Engineer: The target is a DUF1064 domain-containing protein from a marine sediment metagenome: MNKYGAVRTFSALCGRQFDSKAEMRRAEELALMEKGDLIMDLEYQVKFVLCAKPRITITVDFKYYDCEKRLKVHEDVKGILTRDFRTKMAWLEQLHGIQVILSGNQDKLWKGY
The starting antibody Fv is: VH: EVQLVESGGGLVQPGGSLRLSCAASEFTFSIYAMSWVRQAPGKGLEWVSVIYPTGRTEYADSVKGRFTISRDNSKNTLYLQMNSLRAEDTGVYYCARNEKRVFIYWGQGTLVTVSS VL: DIQMTQSPSSLSASVGDRVTITCQASQDISNYLNWYQQKPGKAPKLLIFDATSLQTGVPSRFSASGSGTDFTFTISSLQPEDIATYYCHQSLDLPFTFGQGTRLEIK

Predicted complex (target, then binder):
């Protein structure tokens, strides 16, 4: 059980553990979409270094290519949206131009980061 | 094991129409993209069309506007409606299941001959 | 469209020979390159995917290498059952395209 009480779960479809059931359900949806050729290059737990000294990183739950929209997607399943995570998302966008999509409400991009 | 069986090929005159079917079994048809790939006599392979689980379709330029790919998930069947057929459409038409954009499973093919 | 140029168009070799077929893409396709074997009267069979990965059940005498634009397919020791036409296939973008094929015969 992690710091926030989320239950780690194993997915046979994805062949790995996830930190929560919500993350696992989304991962399985994405894996089926990859199987159906709707997306490609699905990656889990993608880490970016924001600063080398002191070492500061952000880990995004998923990265994939949307084959219809022809663009890369970085996606994180929202359980608890901490101030730290919001800061790191804004930092990631400033450094790399990457805007993280928050799952569970795809209509509401996080604008304040 | 995955099975794909094409049918509906035959001899047709230029300008005619033909409908191909591909019966699928031994897998969950509805979650896979499905393609048609054709081969002219003595020639190489040519991808023709794909239909995705969402129903979205894509076509090679050589058939766009003349061919229509469709699927009926309740019957586990893929279709290719071919209209305004030309001599250059002659060939063996294969049904294939897309697997991460690669074709592992193929049917036996059905021959389409477009000739006067 | 991404064009795939395959060489040679035909090849004659003896049992036991090392056979090499090449495939060149008109643009960078990373590792989205696959190899198929087609025997007369049969559907194609996937041998290699993602440029270098051997499909399950394919004998180890088959191998492949390359990335970007230049790709190579090799049979280390030709067997009589390897008589077929071989195709490369790019799976990066639609339309998916194939090389024109290499017809392999035994002397």
């Amino acid at each position: 059980m992690n710091k926030y009480g989320a239950v780690r779960t194993f997915s046979a479809l994805c062949g790995r553990q996830f930190d929560s059931k919500a993350e696992m359900r989304r991962a399985e949806e994405l894996a089926l979409m990859e199987k159906g050729d709707l997306i490609m290059d699905l990656e889990y737990q993608v880490k970016f270094v924001l600063c080398a000294k002191p070492r500061i990183t952000i880990t995004v739950d998923f990265k994939y290519y949307d084959c219809e929209k022809r663009l890369k997607v970085h996606e994180d399943v929202k359980g608890i949206l901490t101030r730290d995570f919001r800061t790191k998302m804004a930092w990631l966008e400033q450094l790399h131009g990457i805007q993280v999509i928050l799952s569970g409400n795809q209509d509401k991009l996080w604008k304040g980061y | 094991e995955v099975q794909l069986v094409e049918s509906g090929g035959g001899l047709v005159q230029p300008g005619g129409s033909l409908r191909l079917s591909c019966a699928a079994s031994e897998f969950t048809f509805s979650i896979y993209a499905m393609s048609w790939v054709r081969q002219a006599p003595g020639k190489g392979l040519e991808w023709v069309s794909v239909i995705y689980p969402t129903g979205r379709t894509e076509y090679a330029d050589s058939v766009k506007g003349r061919f229509t790919i469709s699927r009926d998930n309740s019957k586990n069947t893929l279709y290719l409606q071919m209209n305004s057929l030309r001599a250059e459409d002659t060939g063996v038409y294969y049904c294939a299941r897309n697997e991460k954009r690669v074709f592992i499973y193929w049917g036996q093919g059905t021959l389409v001959t477009v000739s006067s | 469209d991404i064009q795939m140029t395959q060489s040679p168009s035909s090849l004659s070799a003896s049992v036991g020979d090392r056979v090499t077929i090449t495939c060149q893409a008109s643009q960078d396709i990373s590792n989205y390159l696959n190899w198929y074997q087609q025997k007369p009267g049969k559907a194609p069979k996937l041998l290699i995917f993602d440029a270098t990965s051997l499909q399950t059940g394919v004998p180890s005498r088959f191998s492949a290498s390359g990335s970007g634009t230049d790709f190579t397919f090799t049979i280390s020791s030709l067997q009589p059952e390897d008589i077929a036409t071989y195709y490369c296939h790019q799976s990066l973008d639609l339309p998916f395209t194939f090389g024109q094929g290499t017809r392999l015969e035994i002397k």

Analyst: None of these binders has been made or assayed, so every structure and binding effect here is a prediction.

Engineer: Numbering each chain sequentially, what does VH R56N/VL D93E do in the first round?

Analyst: Computed binding goes down sharply. In the parent, VH Arg56 forms a salt bridge with the target's Glu68, and VL Asp93 forms another with its Arg70. The variant has no reliable pose. Asparagine gives up the positive charge and glutamate moves the negative one farther out, so either could be responsible.

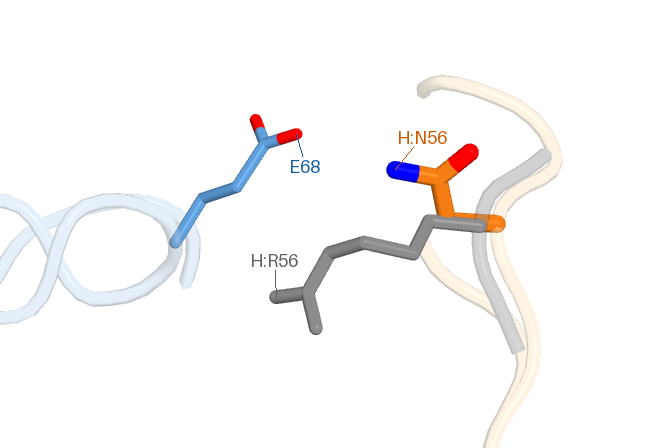
VH R56N beside the target's Glu68, with the old side chain in gray, the new one in orange and target residues in blue. In every panel, a dashed line is a polar contact in that particular model; some don't hold up in repeat predictions, and the text doesn't count them.

Engineer: What about VH Y32W/R101F?

Analyst: The modelled interface deteriorates badly, leaving no trustworthy placement. VH Tyr32 in CDR-H1 only grazes the target's Lys35 and Gly36, while VH Arg101 in CDR-H3 makes a backbone hydrogen bond to Asp37 and rests against Met40. Larger rings may fit poorly at either position, but their effects can't be separated.

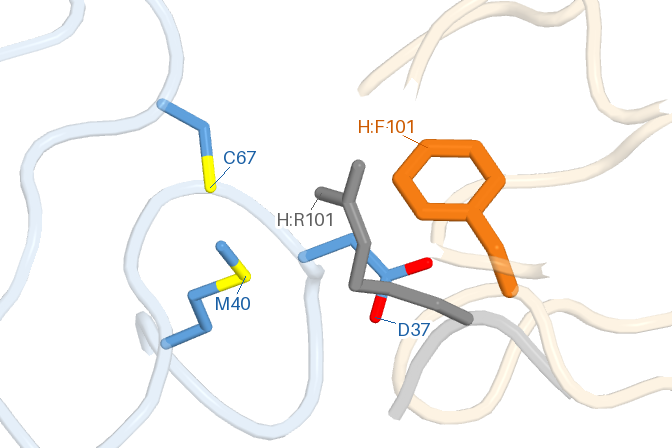
VH R101F, laid onto the parent's pose, with the target's Asp37, Met40 and Cys67.

Engineer: And VH I31L/P53T?

Analyst: Computed binding goes down steeply, and the pose becomes uncertain. VH Ile31 brushes the target's Leu32, Lys35 and Gly36, and VH Pro53 sits against Gly36. Losing proline might loosen CDR-H2 where it approaches the target's helix, though the leucine could also contribute.

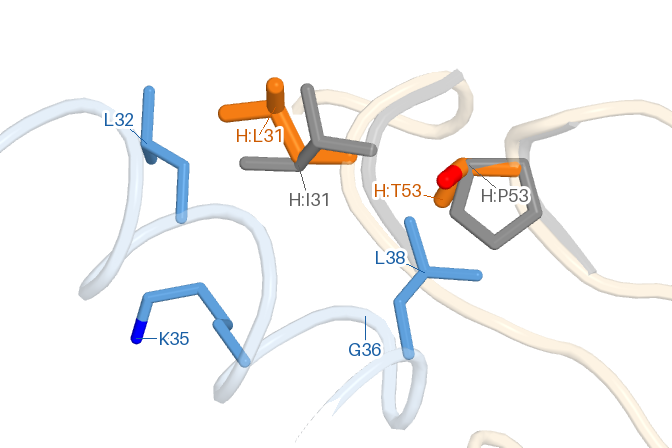
VH I31L/P53T near the target's Leu32, Lys35, Gly36 and Leu38.

Engineer: How does VH R101K fare?

Analyst: Computed binding holds about level, so the parent stays. Lysine keeps arginine's backbone hydrogen bond to the target's Asp37 and its packing on Met40, and also leans on Asp37. A long, flexible, positive side chain seems sufficient, without arginine's guanidinium group.

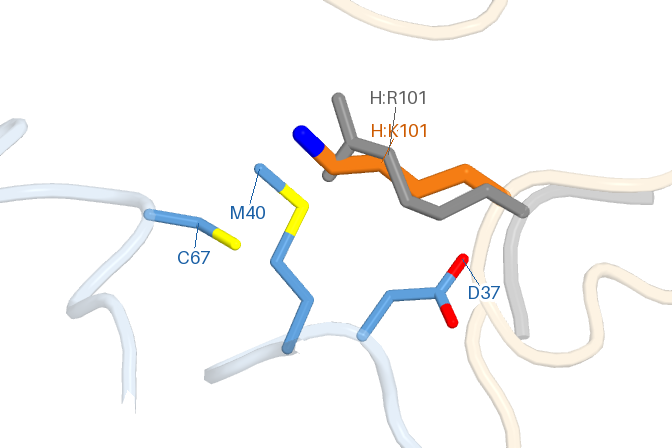
VH R101K with the target's Asp37, Met40 and Cys67.

Engineer: What happens with VH R56G?

Analyst: The modelled interface deteriorates, with no dependable pose. Glycine has no side chain to replace the arginine's packing and salt bridge with the target's Glu68. Since this substitution stands alone, it suggests that VH Arg56 matters, although glycine's flexibility may add to the cost.

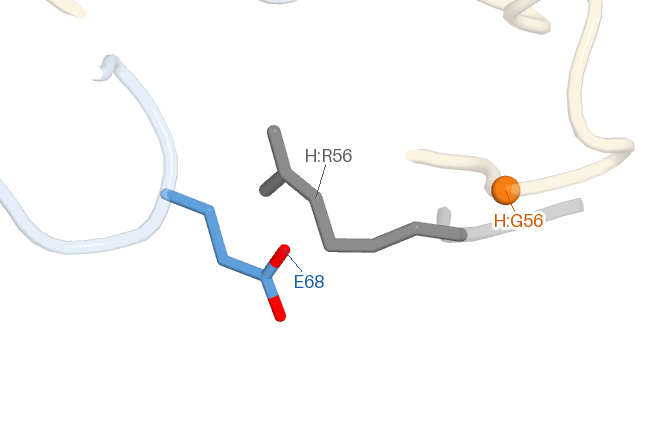
VH R56G opposite the target's Glu68.

Engineer: And VH R101V?

Analyst: Down goes computed binding, by a wide margin, and the binder can't be placed with confidence. Valine could in principle make the same backbone hydrogen bond to the target's Asp37, but it is short, branched and neutral. Given that lysine is tolerated, reach toward Met40, positive charge or both probably count.

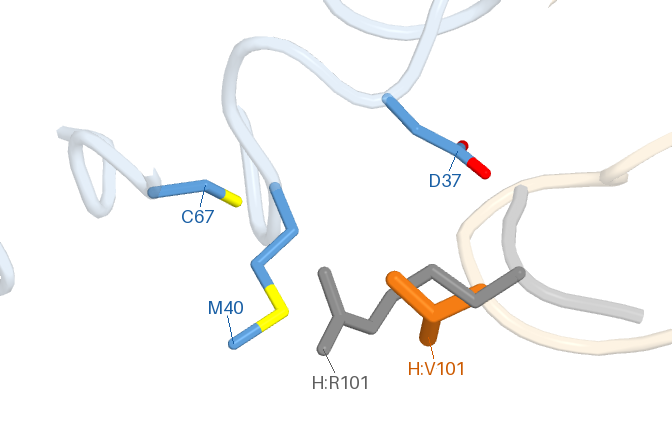
VH R101V with the target's Asp37, Met40 and Cys67.

Engineer: What does VH Y32M do?

Analyst: The modelled interface improves, and this becomes the parent. Where tyrosine only skims the target's Lys35 and Gly36, methionine packs against Lys35, plausibly because it can bend along the lysine's hydrocarbon stem. VH Glu99 also gains a salt bridge with Lys35, although the positive VH Arg97 now lies close to that like charge.

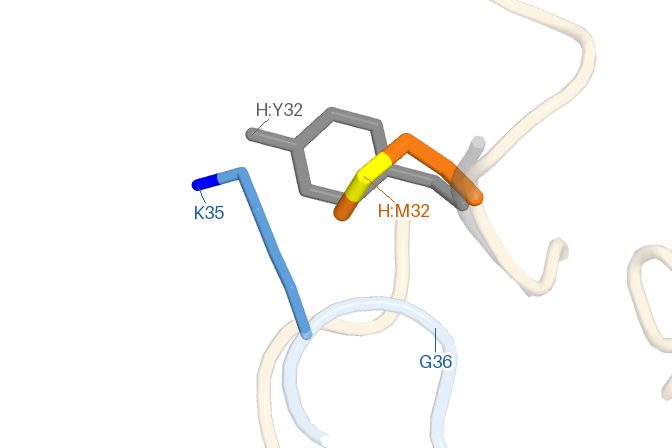
VH Y32M beside the target's Lys35 and Gly36.

Engineer: What comes of VL L92Y?

Analyst: Computed binding hardly moves, and the substitution isn't kept. VL Leu92 in CDR-L3 has only a glancing contact with the target's Met40, and tyrosine makes no lasting contact at all. The position appears to contribute little with either residue.

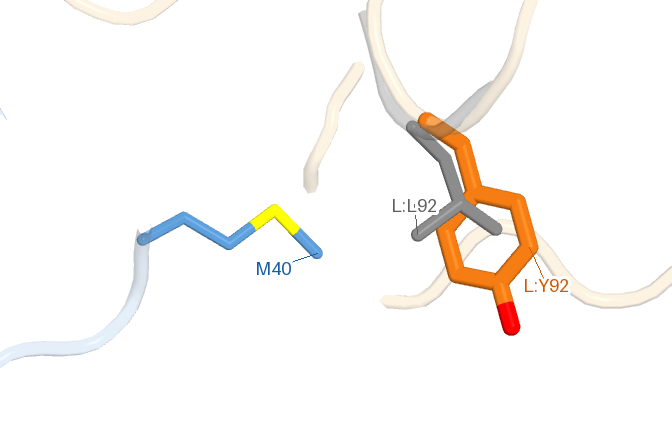
VL L92Y near the target's Met40.

Engineer: How about VH R56P/VL Y32A?

Analyst: The modelled interface deteriorates severely, and no credible pose remains. In this parent, VH Arg56 lies against the target's Glu68, while VL Tyr32 in CDR-L1 packs on Met40 and hydrogen-bonds to Asp41. Both replacements are short and nonpolar, and proline also constrains the backbone, so both sites may suffer.

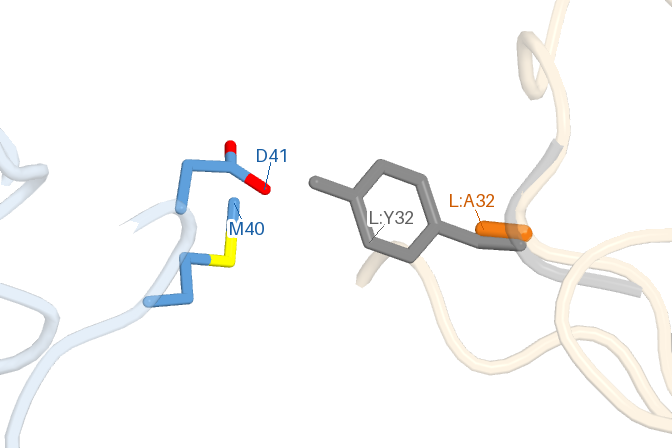
VL Y32A, superimposed on the parent's pose, with the target's Met40 and Asp41.

Engineer: And VH K100Y/VL Y32K?

Analyst: Computed binding goes up, giving a new parent. VH Tyr100 gives up the lysine's salt bridge with the target's Glu34, but packs on both Glu34 and Lys35 and retains the backbone hydrogen bond to Asp37. VL Lys32 trades the tyrosine's Met40 packing and Asp41 hydrogen bond for a salt bridge with Asp41.

Elsewhere, VH Arg101 picks up the target's Cys67, and VH Arg97 no longer sits near Lys35. A broad ring against the helix and a positive charge facing aspartate both make chemical sense, but the credit belongs to the pair.

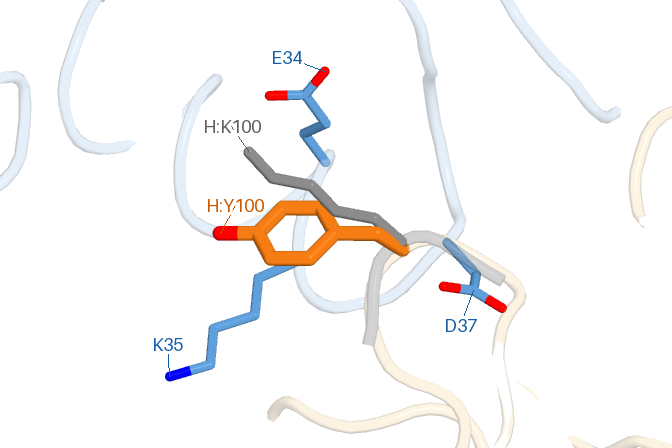
VH K100Y with the target's Glu34, Lys35 and Asp37.

Engineer: What does VH Y100E/R101D give?

Analyst: A large deterioration of the modelled interface, with no convincing pose. In the parent, both positions make backbone hydrogen bonds to the target's Asp37, and together they pack on Glu34, Lys35, Asp37, Met40 and Cys67. Two carboxylates would likely be repelled by Glu34 and Asp37, while offering less surface for packing.

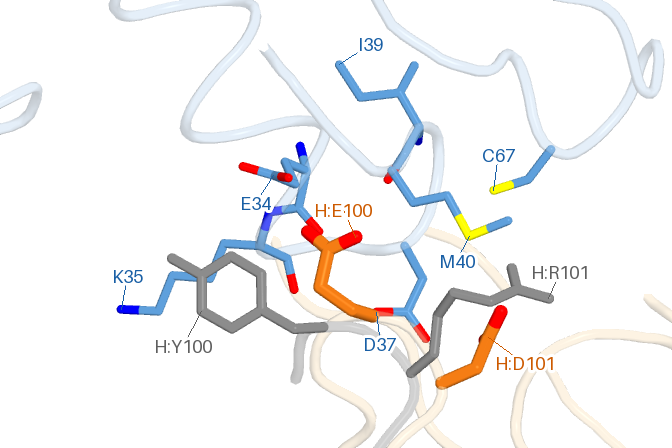
VH Y100E/R101D, laid onto the parent's pose, with the target's Glu34, Lys35, Asp37, Ile39, Met40 and Cys67.

Engineer: How does VH E58D/VL L94I turn out?

Analyst: The modelled interface improves, and both substitutions carry forward. VL Leu94 scarcely reaches the target's Arg70, whereas Ile94 makes a backbone hydrogen bond to it, and VH Asn98 gains packing on Asp37. Isoleucine's branching may settle CDR-L3 into a suitable shape. VH position 58 has no persistent target contact before or after, but an indirect effect can't be excluded.

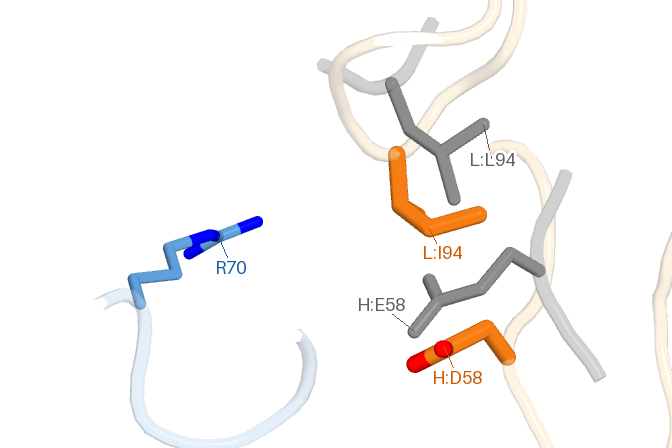
VL L94I and VH E58D, with the target's Arg70.

Engineer: What about VH S30H/E99R?

Analyst: Computed binding goes down. VH His30 loses the serine's faint contact with the target's Tyr113. VH Glu99 packs on Lys35, but arginine there only brushes Asp37, perhaps pushed away by the lysine's like charge. VH Arg101 gains a hydrogen bond to the Asp37 backbone yet loses Met40, while VH Thr54 stops packing on Leu38 and VH Asn98 on Asp37.

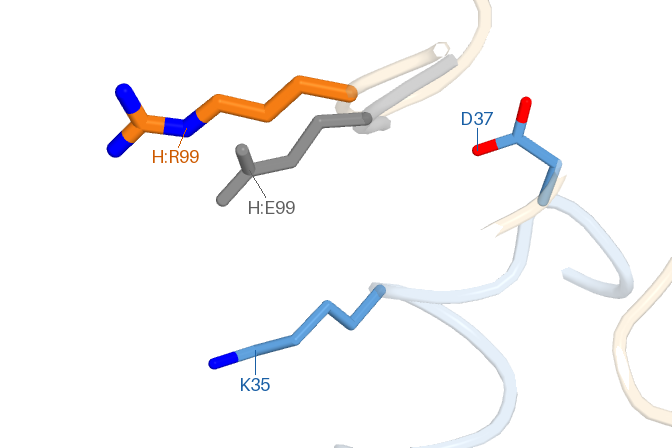
VH E99R near the target's Lys35 and Asp37.

Engineer: And VH N98Q/Y100R?

Analyst: Here the modelled interface deteriorates. Both positions keep their hydrogen bonds to the target's Asp37, but VH Gln98 no longer packs on it, and VH Arg100 lacks the tyrosine's packing on Glu34 and Lys35. VH Ala33 and Arg101 also lose packing on Asp37, and VL Ile94 loses its bond to Arg70. A regained salt bridge between VH Glu99 and Lys35 apparently can't offset the looser fit.

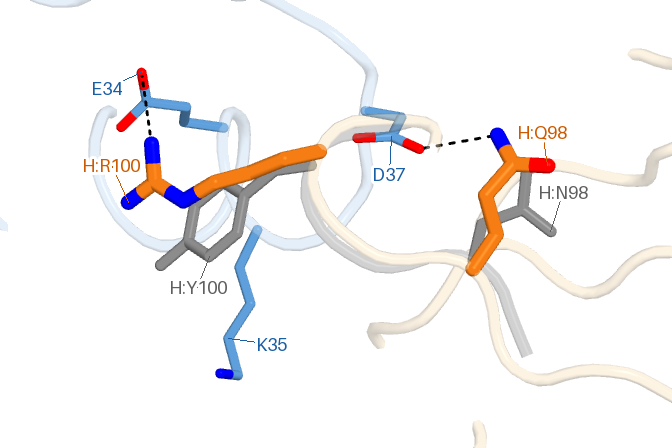
VH N98Q/Y100R with the target's Glu34, Lys35 and Asp37.

Engineer: What does VH S30D do?

Analyst: It leaves computed binding essentially unchanged, and the parent stands. Serine's marginal contact with the target's Tyr113 disappears, and aspartate finds no stable partner. This edge of CDR-H1 seems to matter little.

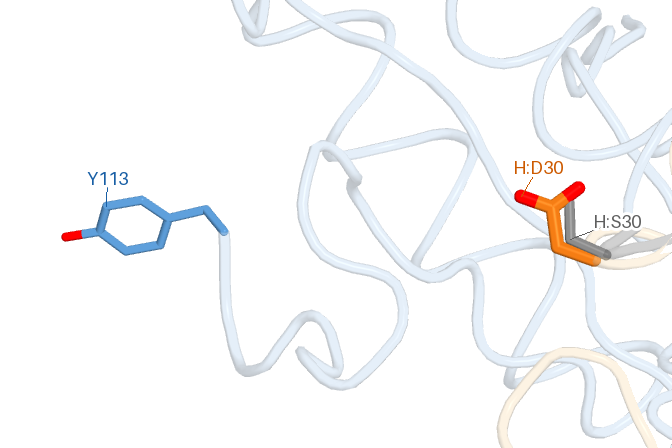
VH S30D near the target's Tyr113.

Engineer: Which design is best overall?

Analyst: The one carrying VH Y32M/E58D/K100Y and VL Y32K/L94I. Its computed binding is far above that of the start, though the modelled interface is only moderately certain. Its sequence is: VH: EVQLVESGGGLVQPGGSLRLSCAASEFTFSIMAMSWVRQAPGKGLEWVSVIYPTGRTDYADSVKGRFTISRDNSKNTLYLQMNSLRAEDTGVYYCARNEYRVFIYWGQGTLVTVSS VL: DIQMTQSPSSLSASVGDRVTITCQASQDISNKLNWYQQKPGKAPKLLIFDATSLQTGVPSRFSASGSGTDFTFTISSLQPEDIATYYCHQSLDIPFTFGQGTRLEIK

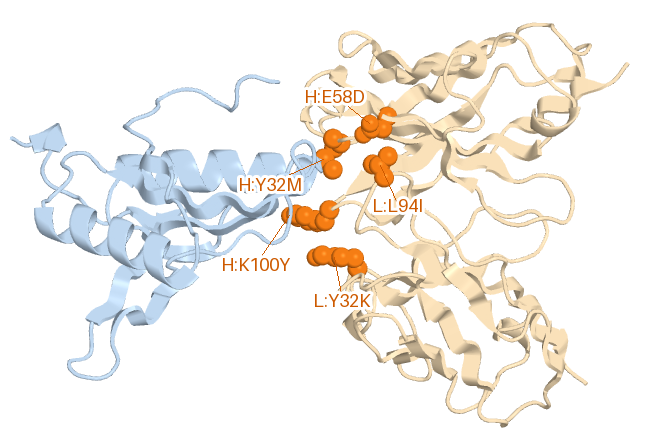
The whole final complex, with the target in pale blue, the binder in pale orange and side chains that differ from the start as orange spheres.

Engineer: So what does this target want from a binder?

Analyst: The predictions favor a close fit around its Asp37, with packing from VH Ala33 and Tyr52, a hydrogen bond from VH Asn98, and backbone hydrogen bonds from VH positions 100 and 101. Position 101 suits a long, positive side chain that reaches Met40. Against the target's Glu34 and Lys35, they favor packing: methionine at VH 32, with VH Glu99 and Tyr100 alongside. VH Pro53 and Thr54 cover the target's Gly36, Leu38 and Trp110.

Around that center they favor complementary charges, with VH Arg56 facing Glu68, VL Lys32 facing Asp41 and VL Asp93 facing Arg70, which also bonds to the backbone of VL Ile94. The support for VH Tyr100, VL Lys32 and VL Ile94 comes only from paired substitutions.

They disfavor removing the arginine at VH 56 and putting valine at VH 101. Less certainly, since these changes come in pairs, they argue against acids at VH 100 and 101, arginine at VH 99, and remodelling that loosens the packing around the target's Asp37.